A nanobody against Hydra L-dopachrome isomerase

The target was L-dopachrome isomerase from Hydra vulgaris: MPCLRIETNVSKESFNQEKMANELLEAIAKSMGKPIEYCMVVIVPDTLIFTGVDKTGKLPSVNASLMSIGCLGLKENKKLVAVLYPIIQKYLGVNEGLCYIQFKDVPSKDLSYKNMTFHDILG

The starting nanobody, numbered sequentially rather than by an antibody scheme, was: QVQLVESGGALVQPGGSLRLSCAASGFTISLFLMRWYRQAPGKEREWVAGMNPFNGYTSYEDSVKGRFTISRDDARNTVYLQMNSLKPEDTAVYYCNVLTVKGYWGQGTQVTVSS

Backbone model:
């Protein structure tokens, strides 16, 4: 159940959000070996982001997280980095040093779908 | 103050080539995503090509891939679009764009591909 959430200070009018989201959905599904219908991408533009190197919030920046039940780990996350960063940079122009992606492997008991936990669905 | 000035638009025959220029001032082009867009009559403005900050990696819309090349000259603070094997469907006003946290546009240059 991969869900990628991307928060960025880049304005929503400045890039094609639908194309970005669809490219990310395809990349996640392919890299993680999950059916695309179980993947989700959330893009939150126009978000205030300050960093220690940009206290004006004027450099393109990304705070992202990818949550999944399994299919994460050192090898898997390195593969995901290699596919996600080029797509994010293509659309948002963010410098690699201003783009953070957190990876969260969650137990099936900690995620719900269809009014159930995934523990009930997956066992 | 960010300024972008496009030039080099012309009337060319199908199969011809053209190089567009985008002179930038008020910022350093290598620090930001530089993009080319185009707008044909009666259509929405569409993305054509982009060049990433620093590493200079390029990306292209599918219909121009292999025919168009984005490049930059950091010393002149100028971005180029080399357009080869031009087709009538490439006819449009071409716009240069820089993405900081928001987009800034040039005035555009007209490219017409016609017999």
């Amino acid at each position: 159940m991969p869900c990628l959430r991307i928060e960025t200070n880049v304005s929503k009018e400045s890039f094609n959000q639908e194309k970005m989201a669809n490219e990310l959905l395809e990349a996640i599904a392919k890299s993680m070996g999950k059916p695309i219908e179980y993947c989700m991408v959330v893009i939150v533009p126009d978000t205030l982001i300050f960093t220690g190197v940009d206290k004006t919030g004027k450099l393109p920046s990304v705070n992202a997280s990818l949550m999944s039940i399994g299919c994460l780990g050192l090898k898997e996350n390195k593969k995901l980095v290699a596919v996600l960063y080029p797509i994010i940079q293509k659309y948002l122009g963010v410098n690699e040093g201003l783009c953070y992606i957190q990876f969260k492997d969650v137990p099936s008991k900690d995620l719900s779908y269809k009014n159930m936990t995934f523990h009930d669905i997956l066992g | 103050q960010v300024q972008l000035v496009e030039s080099g638009g012309a009337l060319v025959q199908p199969g011809g080539s053209l190089r567009l220029s985008c002179a930038a001032s008020g910022f350093t082009i290598s620090l930001f995503l530089m993009r080319w867009y185009r707008q044909a009559p009666g259509k929405e403005r569409e993305w054509v090509a982009g060049m990433n900050p620093f590493n200079g990696y390029t990306s292209y819309e599918d219909s121009v891939k292999g025919r168009f090349t984005i490049s930059r000259d950091d010393a002149r603070n100028t971005v180029y679009l080399q357009m080869n094997s031009l087709k009538p469907e490439d006819t449009a006003v071409y716009y240069c764009n820089v993405l900081t946290v928001k987009g800034y546009w040039g005035q555009g240059t007209q490219v017409t591909v016609s017999s």

All structures and binding outcomes here are computer predictions, not laboratory measurements.

Step 1. N52V was predicted to improve binding over the starting design. In the binder's CDR2, the asparagine had only grazed Q89 and K90 on a target helix, whereas valine settled against Q89. Glutamine has a polar tip but a hydrocarbon stem, and a small nonpolar side chain may have suited that stem better. This variant became the reference, the best design so far and the basis for further substitutions.

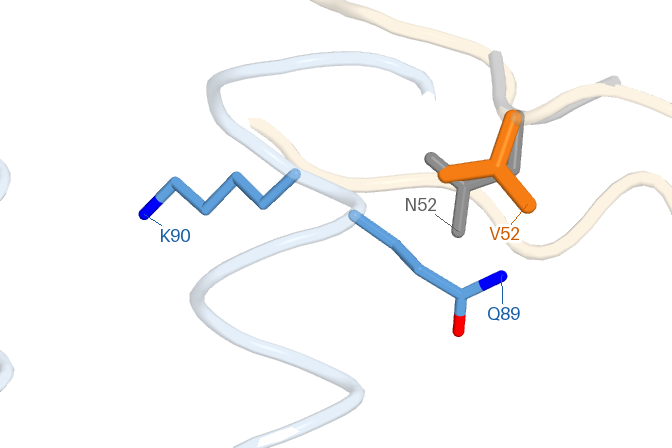
N52V beside target Q89 and K90, with the old side chain gray, the new one orange and target residues blue, as in all the close-ups. Only one of the repeated predictions is pictured each time, with dashes for its possible hydrogen bonds; the text goes by what most predictions agree on, which may be fewer bonds.

Step 2. F54L/S59V/V101T was expected to be a far weaker binder than the reference. In the reference, CDR2 residues F54 and S59 lay against target N95 and K90, respectively. V101, in CDR3, rested on target N9 and K58, with its backbone hydrogen-bonded to that of target S11. The variant could not be placed reliably on the target, so its contacts were unknown and no single substitution could be blamed. It was dropped.

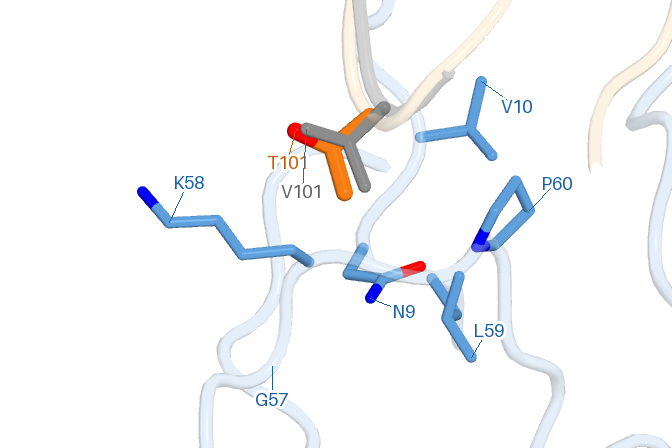
V101T with target N9, V10 and G57 to P60.

Step 3. F54Y/L99S brought a large predicted loss. The binder's F54 had contacted target N95, and its L99, in CDR3, had nestled against target V10 and L92. No dependable arrangement emerged for the variant. Tyrosine kept the ring at 54, but serine removed most of a hydrophobic side chain from a hydrophobic patch, which made L99S the likelier cause. The reference stayed.

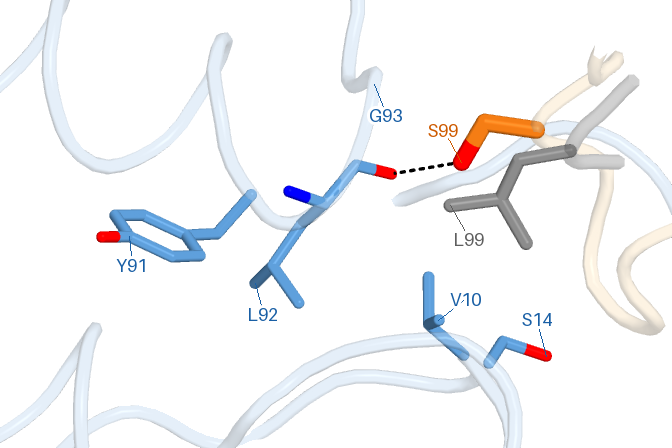
L99S with target V10, S14, Y91, L92 and G93.

Step 4. F54Y alone left predicted binding essentially unchanged. The binder's tyrosine lay against target N95 just as phenylalanine had, and its hydroxyl brought no evident benefit. The substitution was not kept, but it clarified step 3: since F54Y was harmless alone, that loss probably came from L99S.

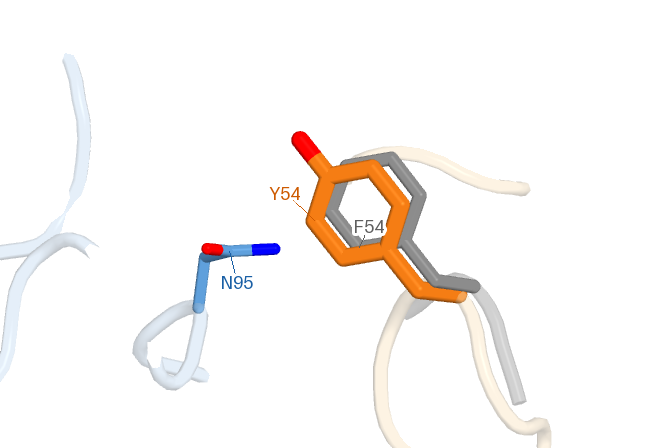
F54Y beside target N95.

Step 5. L33S/V101M was predicted to bind far more weakly. L33, in the binder's CDR1, had covered target G93. Glycine has no side chain, so it leaves backbone exposed for a leucine to rest on, and serine may have been too short and polar to do the same. Methionine also put a longer, more flexible chain where the binder's V101 had met target N9 and K58. With the variant's position uncertain, these effects could not be separated, and both substitutions were discarded.

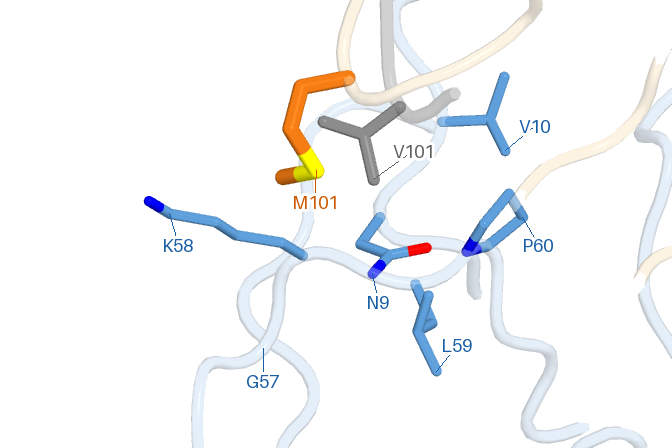
V101M with target N9, V10 and G57 to P60.

Step 6. F54I/S59G was predicted to impair binding severely, and the reference was retained. The binder's contacts at stake were F54 with target N95 and S59 with target K90, and the model offered no trustworthy complex to show what replaced them. Glycine removed the side chain beside that lysine and may have loosened the binder's strand, while isoleucine introduced branching close to the loop backbone. As in step 2, positions 54 and 59 had changed together, leaving the cause open.

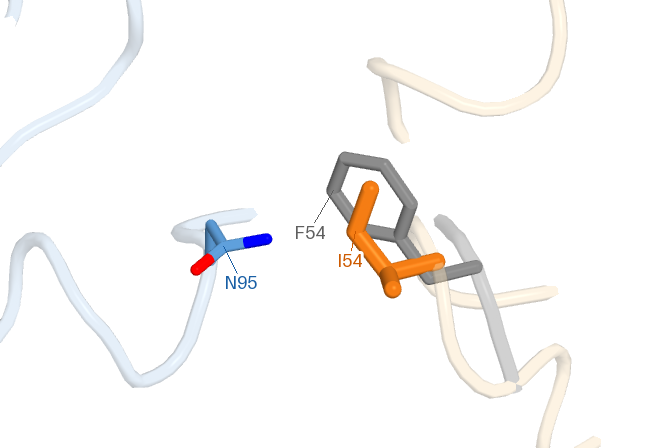
F54I beside target N95.

Step 7. For L33G/F54N, the result was a large predicted loss. These binder positions had covered target G93 and N95, near neighbors in a loop, and the variant found no well-defined placement. L33 had now been shortened in two much poorer variants, which suggested that its bulk mattered, although each carried another substitution. Neither change went forward.

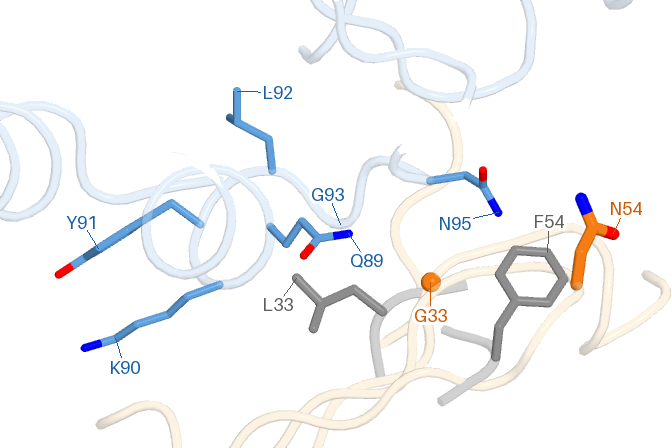
L33G and F54N with target Q89 to G93 and N95.

Step 8. V101Q was predicted to bind about as well as the reference. The binder's glutamine kept valine's contacts with target N9 and K58 and the backbone hydrogen bond to target S11. It also added a backbone-to-backbone bond with K58, though without a net predicted gain. Position 101 could evidently accept a longer, polar side chain, perhaps because its hydrogen bonding used the main chain. Valine remained in the reference.

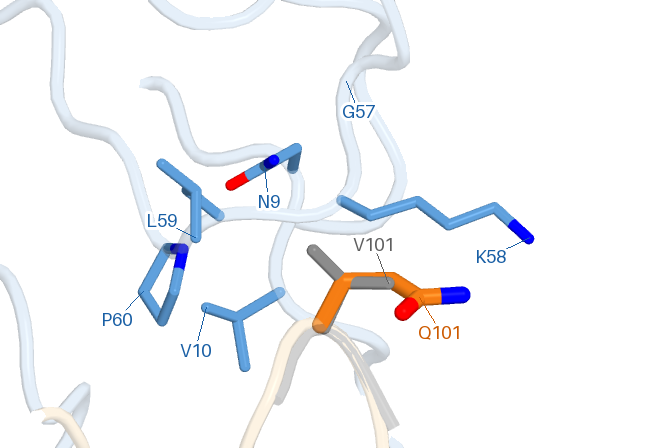
V101Q with target N9, V10 and G57 to P60.

Step 9. L33Y/T100S/K102R was expected to be a much weaker binder. In CDR3, T100 had only brushed target V10 and P60, and K102 had been similarly marginal at target S11 and S14. The least conservative change was at the binder's L33, where a large ring may have crowded target G93. That remained a guess, since the variant had no credible bound structure, and it was set aside.

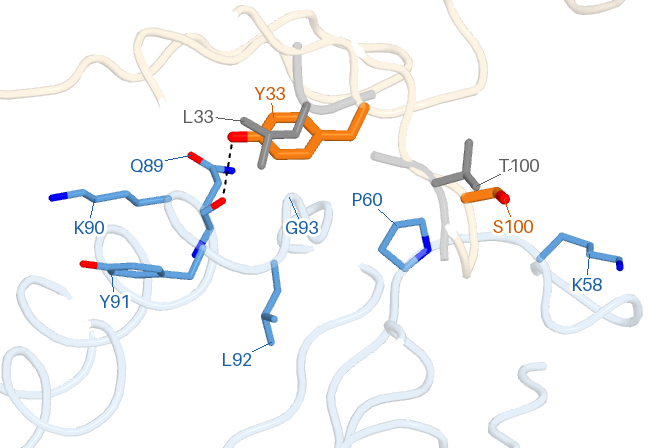
L33Y and T100S with target K58, P60 and Q89 to G93.

Step 10. V52T/G103P was predicted to impair binding, though less drastically than the earlier losses. The binder's threonine, similar to valine in shape but more polar, still leaned on target Q89. In CDR3, proline pressed against target S14, but the hydrogen bond that G103 had made to it through the backbone was gone. Proline has no amide hydrogen and restricts the backbone, so it plausibly cost that bond, although V52T may also have contributed. The reference was unchanged.

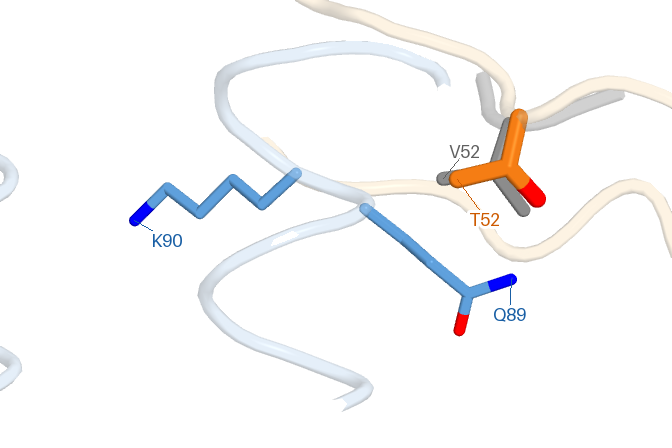
V52T beside target Q89 and K90.

Step 11. R35L/S59Y/V101E was predicted to bind far more weakly. R35, in the binder's CDR1, had hydrogen-bonded to the backbone of target S14, which a leucine side chain cannot do. Tyrosine added considerable bulk beside target K90, and glutamate placed a negative charge near target N9 and K58. A nearby lysine might seem to invite glutamate, but the complex was too uncertain to support any salt bridge or to single out a cause. The variant was rejected.

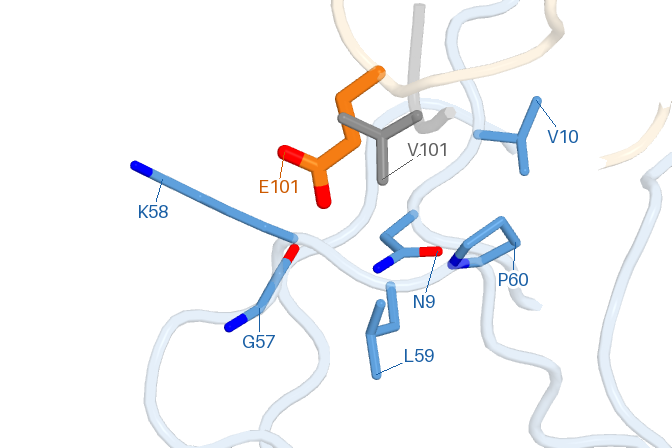
V101E, with the variant laid onto the earlier design's pose, near target N9, V10 and G57 to P60.

Step 12. F32Y/R35K/V101I produced a large predicted loss, although each substitution was chemically conservative. F32, in the binder's CDR1, had rested on target L59 and P60, a nonpolar surface that might not welcome a hydroxyl. Lysine kept the charge of the binder's R35 but lacked its reach and its guanidinium group, and may have missed the backbone of target S14. Isoleucine slightly enlarged the side chain facing target N9 and K58. No reliable structure was available to test these ideas, and the reference stood.

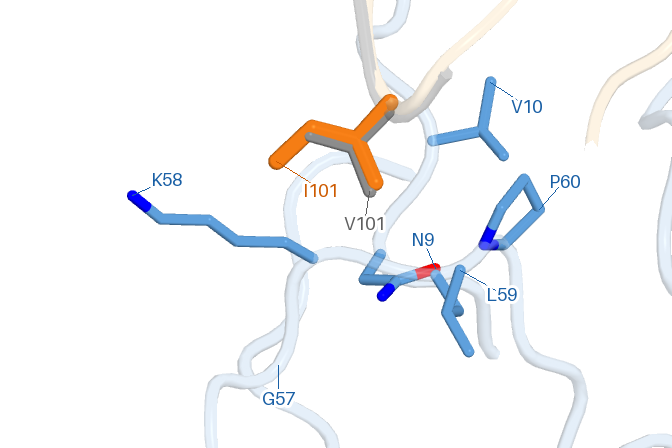
V101I with target N9, V10 and G57 to P60.

Step 13. N55S/Y57G/L99F was predicted to impair binding sharply and was not adopted. In CDR2, N55 had only skimmed target E96, and Y57 had made no consistent contact with the target. The binder's L99 was much more engaged, at target V10 and L92. The variant's placement was unresolved, but together with step 3 it suggested that this patch suited leucine's size and shape, with serine too small and phenylalanine too bulky. An effect of Y57G on the binder's own loop was also possible.

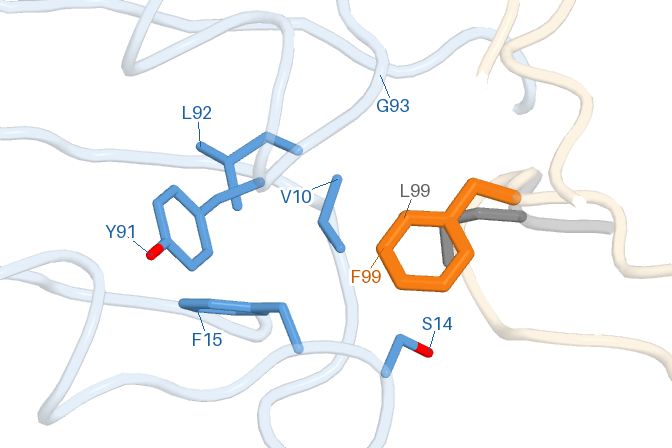
L99F with target V10, S14, F15, Y91, L92 and G93.

Step 14. V101I/G103S was predicted to bind more tightly and became the new reference. The binder's isoleucine preserved the contacts with target N9 and K58 and the backbone bond to target S11. Its S103 made only light contact with target S14, where glycine had formed a hydrogen bond. The larger side chain at 101 may have filled its space better, but the contacts did not explain the gain or assign it to either substitution. The presence of V101I here did shift suspicion for step 12 toward F32Y or R35K.

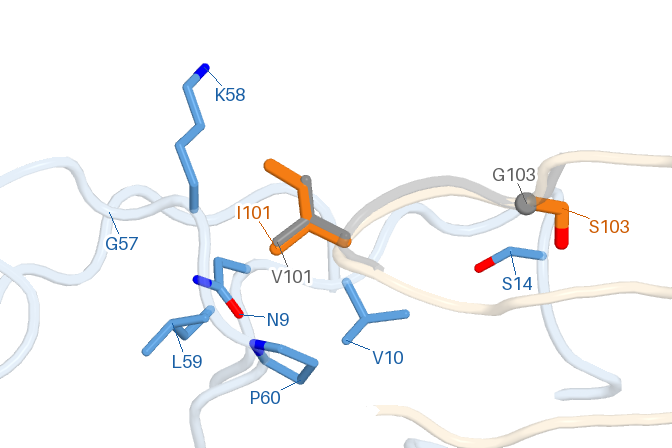
V101I and G103S with target N9, V10, S14 and G57 to P60.

Step 15. F54G/Y57K/T100R gave a further predicted gain and became the reference in turn. Without its ring, binder position 54 hardly reached target N95, but the neighboring P53 now lay against that residue. The binder's K57 made a glancing contact with target P86. Its R100 brushed only target P60, where threonine had lightly touched V10, K58 and P60. Glycine may have let CDR2 bend so that P53 moved closer, although no substitution was tested alone. A ring at 54 was thus dispensable in this setting, which pointed more toward position 59 in steps 2 and 6, and position 33 in step 7.

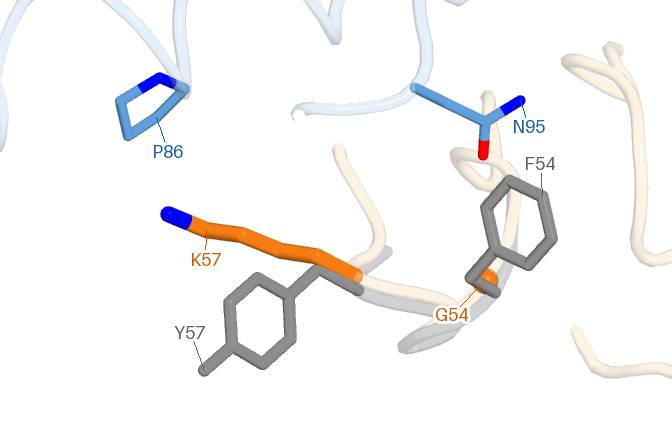
F54G and Y57K with target P86 and N95.

Step 16. R100Y/I101L was expected to be a far weaker binder, and it was dropped. The binder's R100 had been peripheral, near target P60. Its I101 had by now fitted against target N9, K58 and P60, with backbone hydrogen bonding to target S11. Leucine branches farther from the backbone than isoleucine and may have fitted poorly, yet glutamine had been tolerated there, so branching alone was no explanation. The new ring at 100 could equally have disturbed CDR3, and the variant's uncertain placement left the question open.

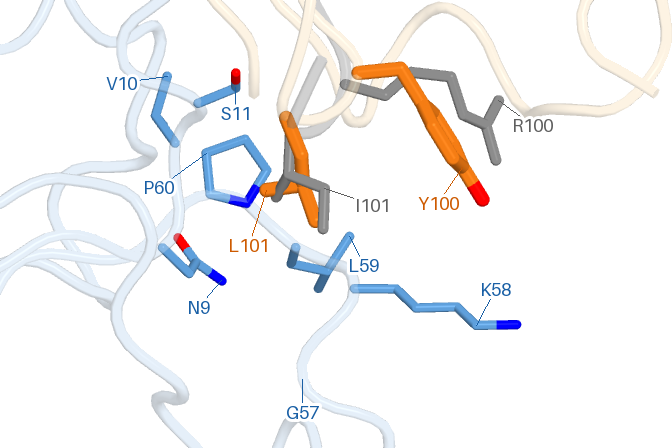
I101L and R100Y with target N9, V10, S11 and G57 to P60.

The best design overall came from step 15 and carried N52V/F54G/Y57K/T100R/V101I/G103S. It was predicted to bind far more tightly than the starting nanobody, with moderate confidence in its interface. Its sequence was: QVQLVESGGALVQPGGSLRLSCAASGFTISLFLMRWYRQAPGKEREWVAGMVPGNGKTSYEDSVKGRFTISRDDARNTVYLQMNSLKPEDTAVYYCNVLRIKSYWGQGTQVTVSS

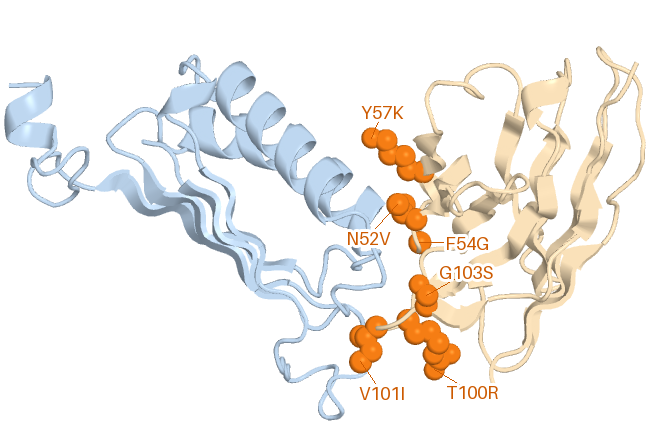
The final complex, with the target pale blue, the binder pale orange and side chains that differ from the start shown as orange spheres.

The predictions favored a binder that combined close nonpolar contacts with hydrogen bonds to the target loop around S11 and S14. In CDR3, that meant leucine at 99 against target V10 and L92, and isoleucine at 101 against target N9, K58 and P60, with valine or glutamine also workable. The binder's backbone bonded to target S11 from position 101 and, in the final model, to target S14 from S103. In CDR1, the predictions favored keeping F32 on target L59 and P60, L33 over target G93, and R35 within reach of the backbone of target S14.

Along the target's helix and the loop after it, the favored binder had a small nonpolar valine at 52 against target Q89, P53 against target G93 and N95, and S59 and framework W47 beside target K90. Binder positions 54, 57 and 100 offered room for change, with glycine, lysine and arginine favored as a set. The predictions argued against resizing the binder's L33 or L99, replacing its R35 or S59, or putting proline at 103, with the caution that all of these were tried only alongside other substitutions.